A cysteine at the end of a helix marks this site on bacterial D,D-heptose 1,7-bisphosphate phosphatase. Around it lie alanines, prolines and exposed backbone, with aspartates on a neighbouring helix. The binder is a 74-residue miniprotein that meets this surface with two helices. Every structure and binding effect described here is computed rather than measured.

Target sequence: MRLAVFLDRDGVINRAVVRDGKPYPPANLAAMEILPGVPDALAALHDAGFMLIVVTNQPDVARGTTPMAVVKEINNHLAACLPIDEFRTCYHDNGDACDCRKPLPGALLSAARQHGIDLGQSYMVGDRWRDIEAGQRAGCKTLFIDYGYAEKQPESVNFRAQSLAEAAHIILGEMK

Starting binder: NPLTPLEQLQRELKITRRQLWERARRKDKNAIRKAARGGGRSSPADEAENRRLDVEMPPLYARALELLARIAAQ

Here is the predicted structure of the unmutated complex.
């Protein structure tokens, strides 16, 4: 069985655009900024043997406010320069019939079936309540990066951190 | 046995991604040092490295994207 770290994209890998206390993706690749410490954190997790799988909701595609090509361009750039093994992008909105949009666990469960991942020994790292709930429903350990957003807060998490760098340190400390 | 065309593309992508990853880490370390100094100017050595990385990384990005497209077409 393989171990994985499932990662939200915006607010975890790259900086989110925060408006009225809520996070949004960068408008395009030119506006995208990889957060400090992310390259080293991902390298350390990769070298420790984790599959690194980004799981991101991008409902602006279904809403018609962001072209799918823009989402793919950002994902391709991150895939090129960071040791990320896979992107699982859900383009659906709330009204769509799917199982891939967090807080549903479908993207995590599907990845586990495809790659033989031991979810109980794997992690979900996110900055929003949807990430934590998706991880919990999938049976992962959960790690919440708390930016204090003006939205529903997760009631229970396994770990809290202020960055992916701190999250990676916690995960690697558990392996010892 | 020689590598298949797909395997050759995958090997080239792995090498190119490692080159990008290493450069991204160096650029990140320079940004962290700048932030730790209160966000002022980077040191002359870090500025020189950033200029070199800004020259080196775009062709590597272009190569990685080309390789990804060719792999997807297999």
């Amino acid at each position: 069985m393989r171990l994985a770290v499932f990662l939200d994209r915006d607010g975890v890998i790259n900086r989110a655009v925060v408006r009225d206390g809520k996070p949004y993706p960068p408008a395009n690749l030119a506006a995208m900024e990889i957060l400090p410490g992310v390259p080293d954190a991902l390298a350390a997790l990769h070298d420790a043997g984790f599959m690194l799988i980004v799981v991101t909701n991008q409902p602006d595609v279904a809403r018609g406010t962001t072209p799918m090509a823009v989402v793919k361009e950002i994902n391709n750039h991150l895939a090129a320069c960071l040791p990320i093994d896979e992107f699982r992008t859900c383009y659906h909105d709330n009204g769509d019939a799917c199982d891939c949009r967090k807080p549903l666990p479908g993207a995590l469960l599907s990845a586990a079936r495809q790659h033989g991942i031991d979810l109980g020994q794997s992690y979900m790292v996110g900055d929003r309540w949807r990430d934590i709930e998706a991880g919990q429903r999938a049976g992962c350990k959960t790690l919440f990066i708390d930016y204090g957003y003006a939205e529903k807060q997760p009631e229970s998490v396994n770990f809290r951190a202020q960055s992916l760098a701190e999250a990676a340190h916690i995960i690697l400390g558990e392996m010892k | 046995n020689p590598l298949t065309p797909l395997e050759q593309l995958q090997r080239e992508l792995k090498i190119t991604r490692r080159q990008l990853w290493e450069r991204a880490r160096r650029k990140d370390k320079n940004a962290i040092r700048k932030a730790a100094r209160g966000g002022g100017r980077s040191s002359p050595a870090d500025e020189a490295e950033n200029r070199r990385l800004d020259v080196e990384m775009p062709p590597l990005y272009a190569r990685a994207l080309e390789l990804l497209a060719r792999i997807a077409a297999q």

On the binder's first helix, R17 hydrogen-bonds to the backbone of target A79, L82 and I84. Binder L20 rests on target A80 and the cysteine, C81, while W21 covers target A43 and P83. Farther along, D28 meets the target loop at P36 and G37, and R25 and K29 form salt bridges with target D40. The second helix sets Y61 against target H77 and L65 against target N76. This is the first working design, and each round is compared with the working design of the moment.

Round 1 tries R25M/L65G, which is predicted to be strongly deleterious. The variant has no reliable modelled pose. Methionine cannot keep the salt bridge to target D40, and glycine removes the side chain that lay on target N76 and may loosen the second helix. Either edit could be responsible.

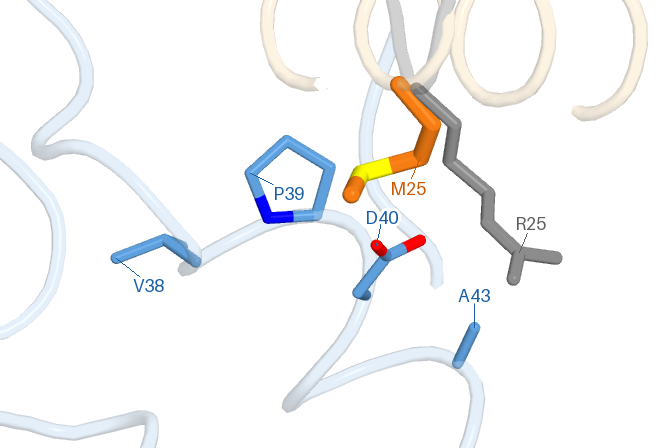
R25M laid onto the earlier pose near target P39, D40 and A43, with the old side chain gray, the new one orange and target residues blue. Dashes in these pictures mark polar contacts in a single prediction; the description keeps to bonds found in a majority of the models.

Round 2 makes L68M, and the prediction is a large benefit. On the second helix, leucine had no lasting contact with the target, whereas methionine grazes N76, A79 and A80. Binder I32 also settles onto target P36. The longer, flexible side chain may help seat the binder, though such light contacts only partly explain the gain. M68 is carried forward.

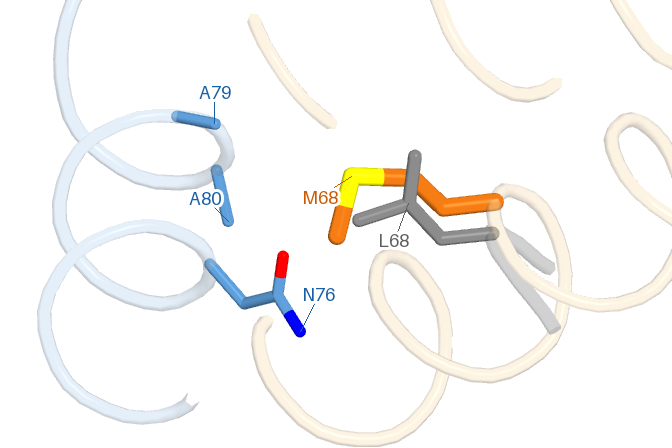
L68M beside target N76, A79 and A80.

In round 3, K29R is predicted to be beneficial. In the working design the lysine now only brushes target D40, while arginine forms a salt bridge with it. Its longer reach and broad charged group probably suit the carboxylate better. R29 joins the working design.

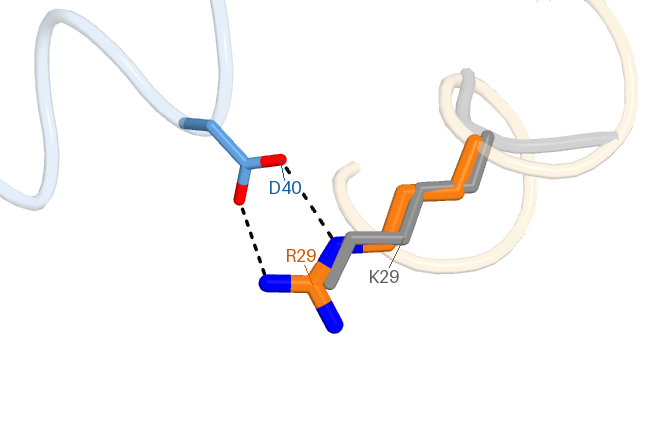
K29R beside target D40.

Round 4 brings L65M, with a neutral predicted effect. Methionine lies against target N76 as leucine did, and neighbouring binder M68 shifts its packing from N76 to A80. Either nonpolar side chain seems adequate here, and L65 stays.

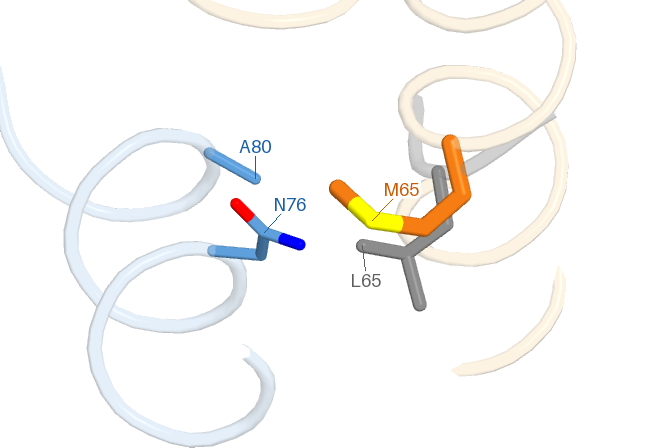
L65M with target N76 and A80.

R17F, in round 5, is predicted to be highly deleterious. Arginine bonded to the backbone of target A79, L82 and I84 and leaned on A80; with phenylalanine, the binder cannot be placed with confidence. The end of a helix typically exposes carbonyl oxygens, and a ring that donates no hydrogen bonds is probably a poor partner for them.

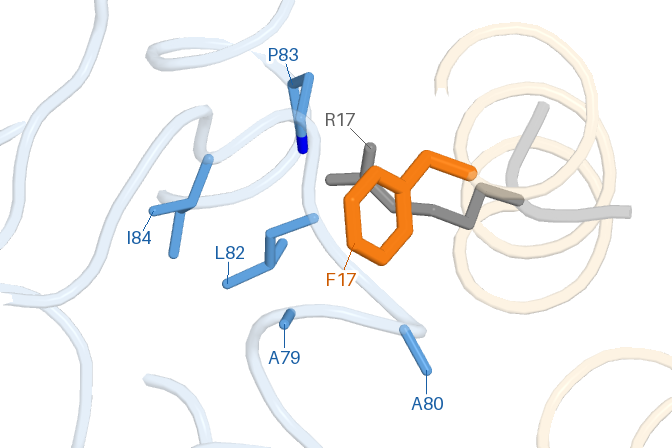
R17F with target A79, A80, L82, P83 and I84.

Round 6 tests A64M, for which the computed effect is strongly deleterious. Alanine only skimmed target A80. Methionine packs against it, but binder R17 loses its own packing there, and L65 and M68 come away from target N76. The larger side chain seems to gain its contact by displacing its neighbours.

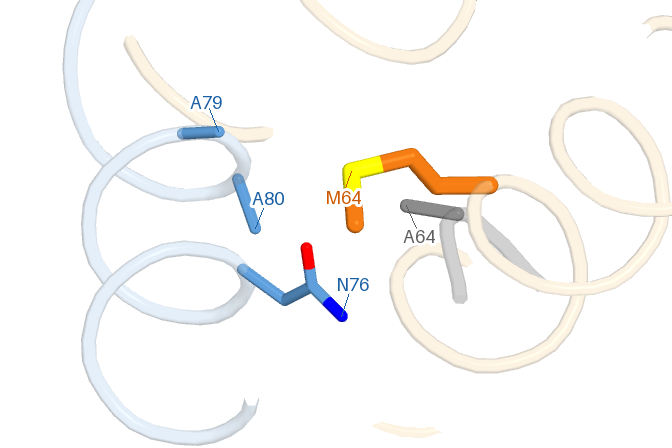
A64M near target N76, A79 and A80.

In round 7, R25Y is predicted to be severely deleterious. Arginine lay across target P39 and A43 and paired with D40, while the tyrosine variant yields no dependable pose. Lost charge is a plausible cause, which would also fit the methionine tried in round 1.

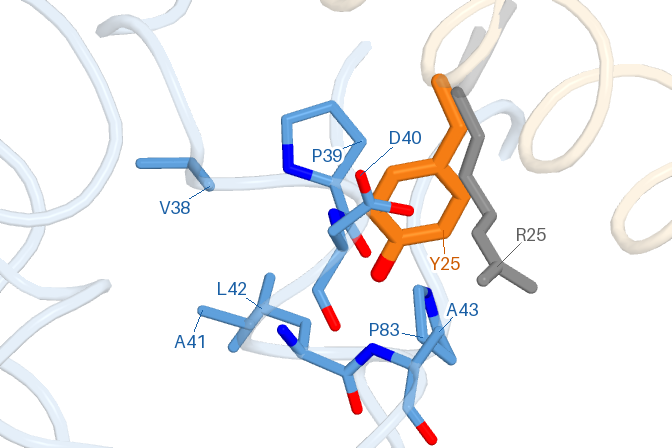
R25Y laid onto the earlier pose, with target P39, D40, A43 and P83.

Round 8 introduces R29N, and the prediction is deleterious. The salt bridge to target D40 gives way to a faint contact from the short, neutral asparagine. Together with the lysine comparison, this suggests that the position needs both positive charge and reach.

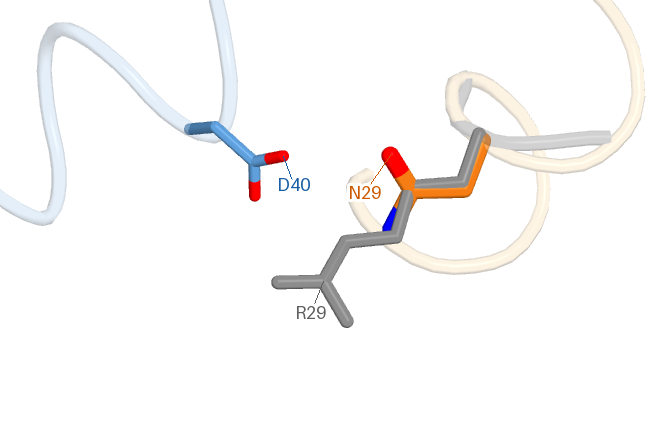
R29N beside target D40.

Round 9 combines L20F/A24L, a pair predicted to be beneficial. Binder L20 touched target A80 and C81, and F20 concentrates on C81. One turn along, alanine scarcely reached target P39 and C81, whereas leucine packs against P39 and L82. Elsewhere, binder R18 gains a salt bridge to target D47, R25 adds packing on D40 and L65 meets A80. In exchange, R17 loses packing on A80, and W21 gives up its C81 contact and a hydrogen bond to the L82 backbone. Better filling of a nonpolar patch may explain the gain, but neither edit can be credited alone. Both enter the working design.

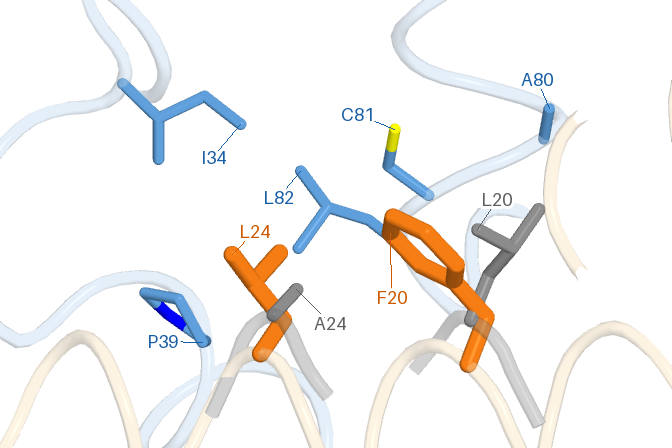
L20F/A24L among target I34, P39, A80, C81 and L82.

For W21N/D28M in round 10, the predicted effect is strongly deleterious. Tryptophan covered target H46, L82 and P83; asparagine keeps P83 and bonds to the backbone of P39. Methionine at 28 retains target P39 but loses P36 and the hydrogen bond to the G37 backbone. Binder R17 also loses its bond to L82, and I32 leaves P36, although L65 regains N76. Both edits give up contacts, so the cost may be shared.

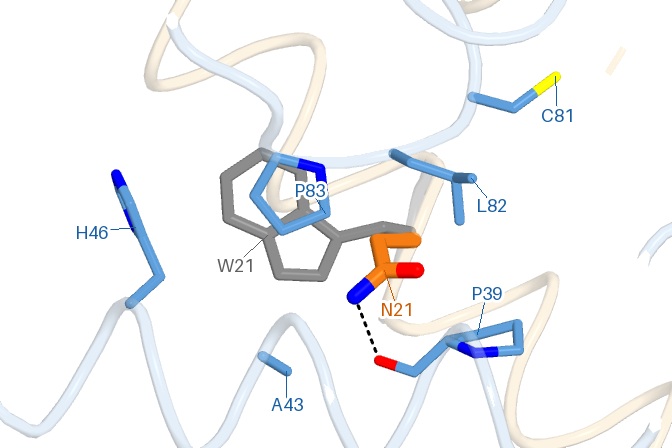
W21N with target P39, H46, L82 and P83.

Round 11 tries W21H/L24I, which is predicted to be deleterious by a wide margin. Histidine loses target H46, yet bonds to the backbone of A80 and L82 and touches C81, L82 and P83. Isoleucine keeps target P39 and trades L82 for C81. Binder F20 gains A80, but the R18 salt bridge disappears, Y61 and L65 lose some packing, and D28 comes near the like charge of target D40. These wider shifts may outweigh the new hydrogen bonds.

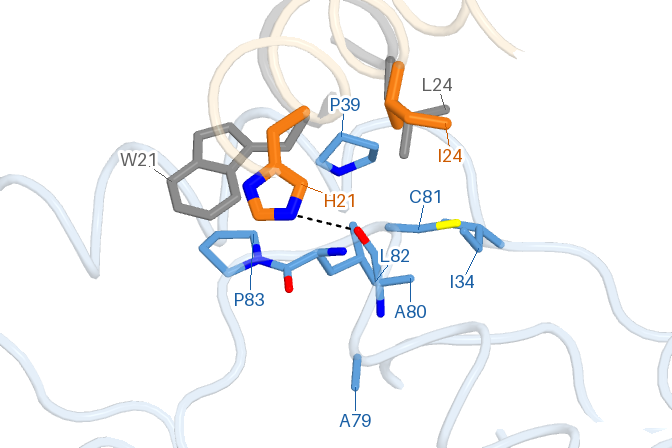
W21H/L24I with target P39, A80, C81, L82 and P83.

In round 12, I32F is predicted to be highly deleterious. Isoleucine rested on target P36, and no trustworthy pose emerges with phenylalanine. The rigid ring may be too large to sit against this loop.

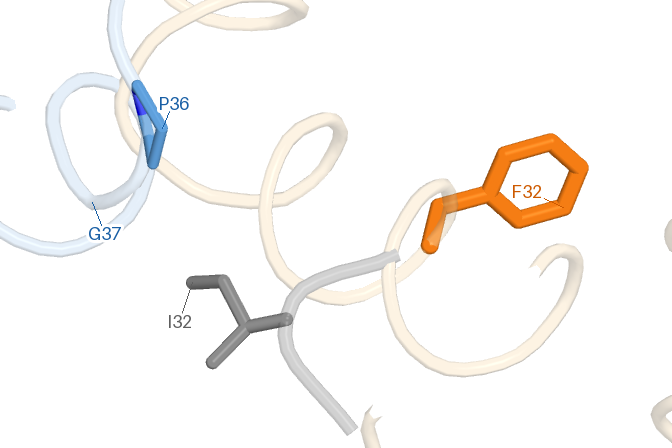
I32F laid onto the earlier pose beside target P36 and G37.

Round 13 pairs F20Y/I32L, with a deleterious predicted result. Tyrosine contacts target C81 as phenylalanine did, but leucine only brushes P36 and G37, where isoleucine packed on P36. Binder R18 gains a hydrogen bond to target H46, while L65 loses A80 and M68 loses A79. The cause could be the added hydroxyl, the changed branching at 32, or both.

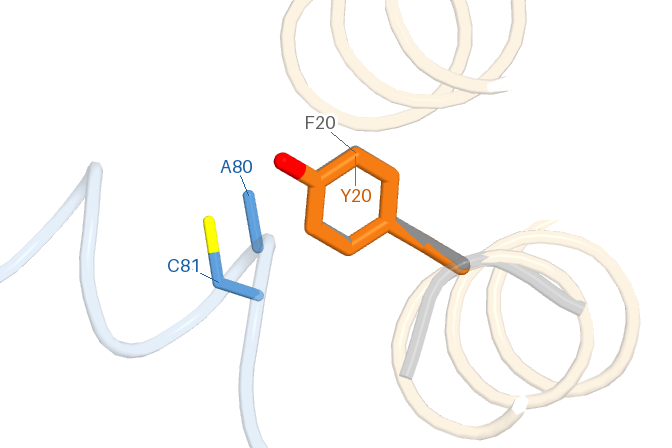
F20Y beside target A80 and C81.

F20Y/L24F, in round 14, is predicted to be strongly deleterious. Tyrosine again keeps target C81, and F24 adds I34 and C81 to the contacts leucine made. Binder R29 adds packing on D40, but L65 and M68 lose the same contacts as in round 13, hinting that the shared tyrosine disturbs the second helix. The ring at 24 may also crowd the interface, though the contacts alone do not explain the larger penalty.

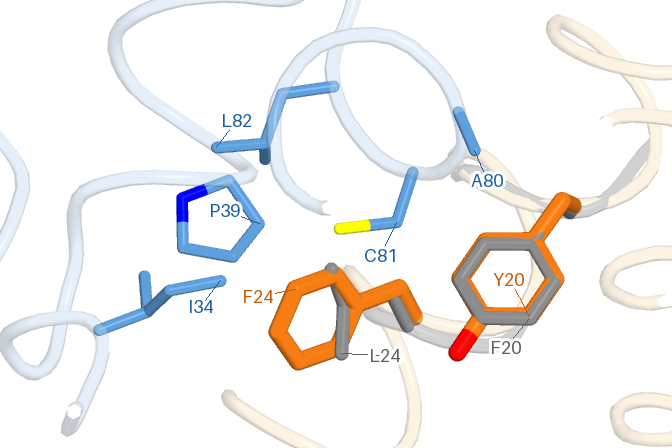
F20Y/L24F among target I34, P39, A80, C81 and L82.

Round 15 makes D28H, and the computed effect is severely deleterious. Aspartate lay against target P36 and P39 and hydrogen-bonded to the G37 backbone. Histidine keeps P39 and reaches I34, but loses both P36 and that bond. As with methionine in round 10, a larger side chain seems unable to replace a compact acceptor at this loop.

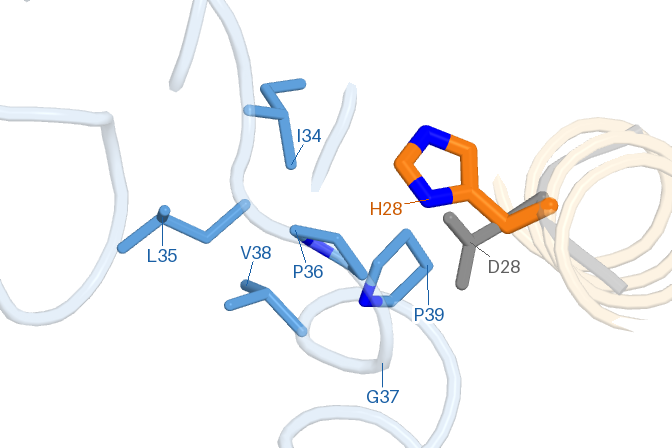
D28H with target I34, P36, G37 and P39.

The best design overall is the working design from round 9, carrying L20F/A24L/K29R/L68M. It is predicted to bind far better than the start, and its interface is modelled with confidence.

Final binder: NPLTPLEQLQRELKITRRQFWERLRRKDRNAIRKAARGGGRSSPADEAENRRLDVEMPPLYARALELMARIAAQ

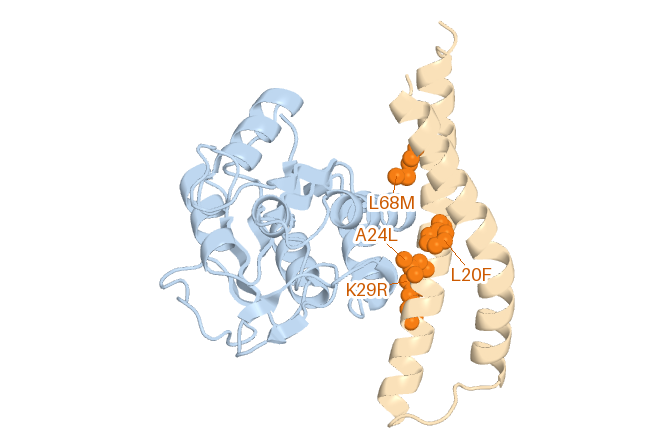
The whole final complex, with the target pale blue, the binder pale orange and the side chains that differ from the start as orange spheres.

The predictions favor a first helix that combines a nonpolar centre with well-placed polar groups. Binder R17 supplies hydrogen bonds to the target backbone at A79, L82 and I84, and the short D28 bonds to the backbone of G37. Arginines at 25 and 29 pair with target D40, and R18, never edited, pairs with D47. In the centre, the favored set is F20 on target C81, W21 across H46, L82 and P83, and L24 on P39 and L82, with the branched I32 on P36 at the edge.

On the second helix, the favored arrangement keeps Y61 against target H77, a small residue at 64, leucine or methionine at 65, and methionine at 68 reaching target N76, A79 and A80. The predictions argue against removing the positive charges facing D40, giving up the backbone hydrogen bonds at 17 and 28, or adding bulk at 32 and 64. Smaller polar residues at 21, tyrosine at 20, isoleucine or phenylalanine at 24 and glycine at 65 also look unfavorable, though each appears only alongside another edit.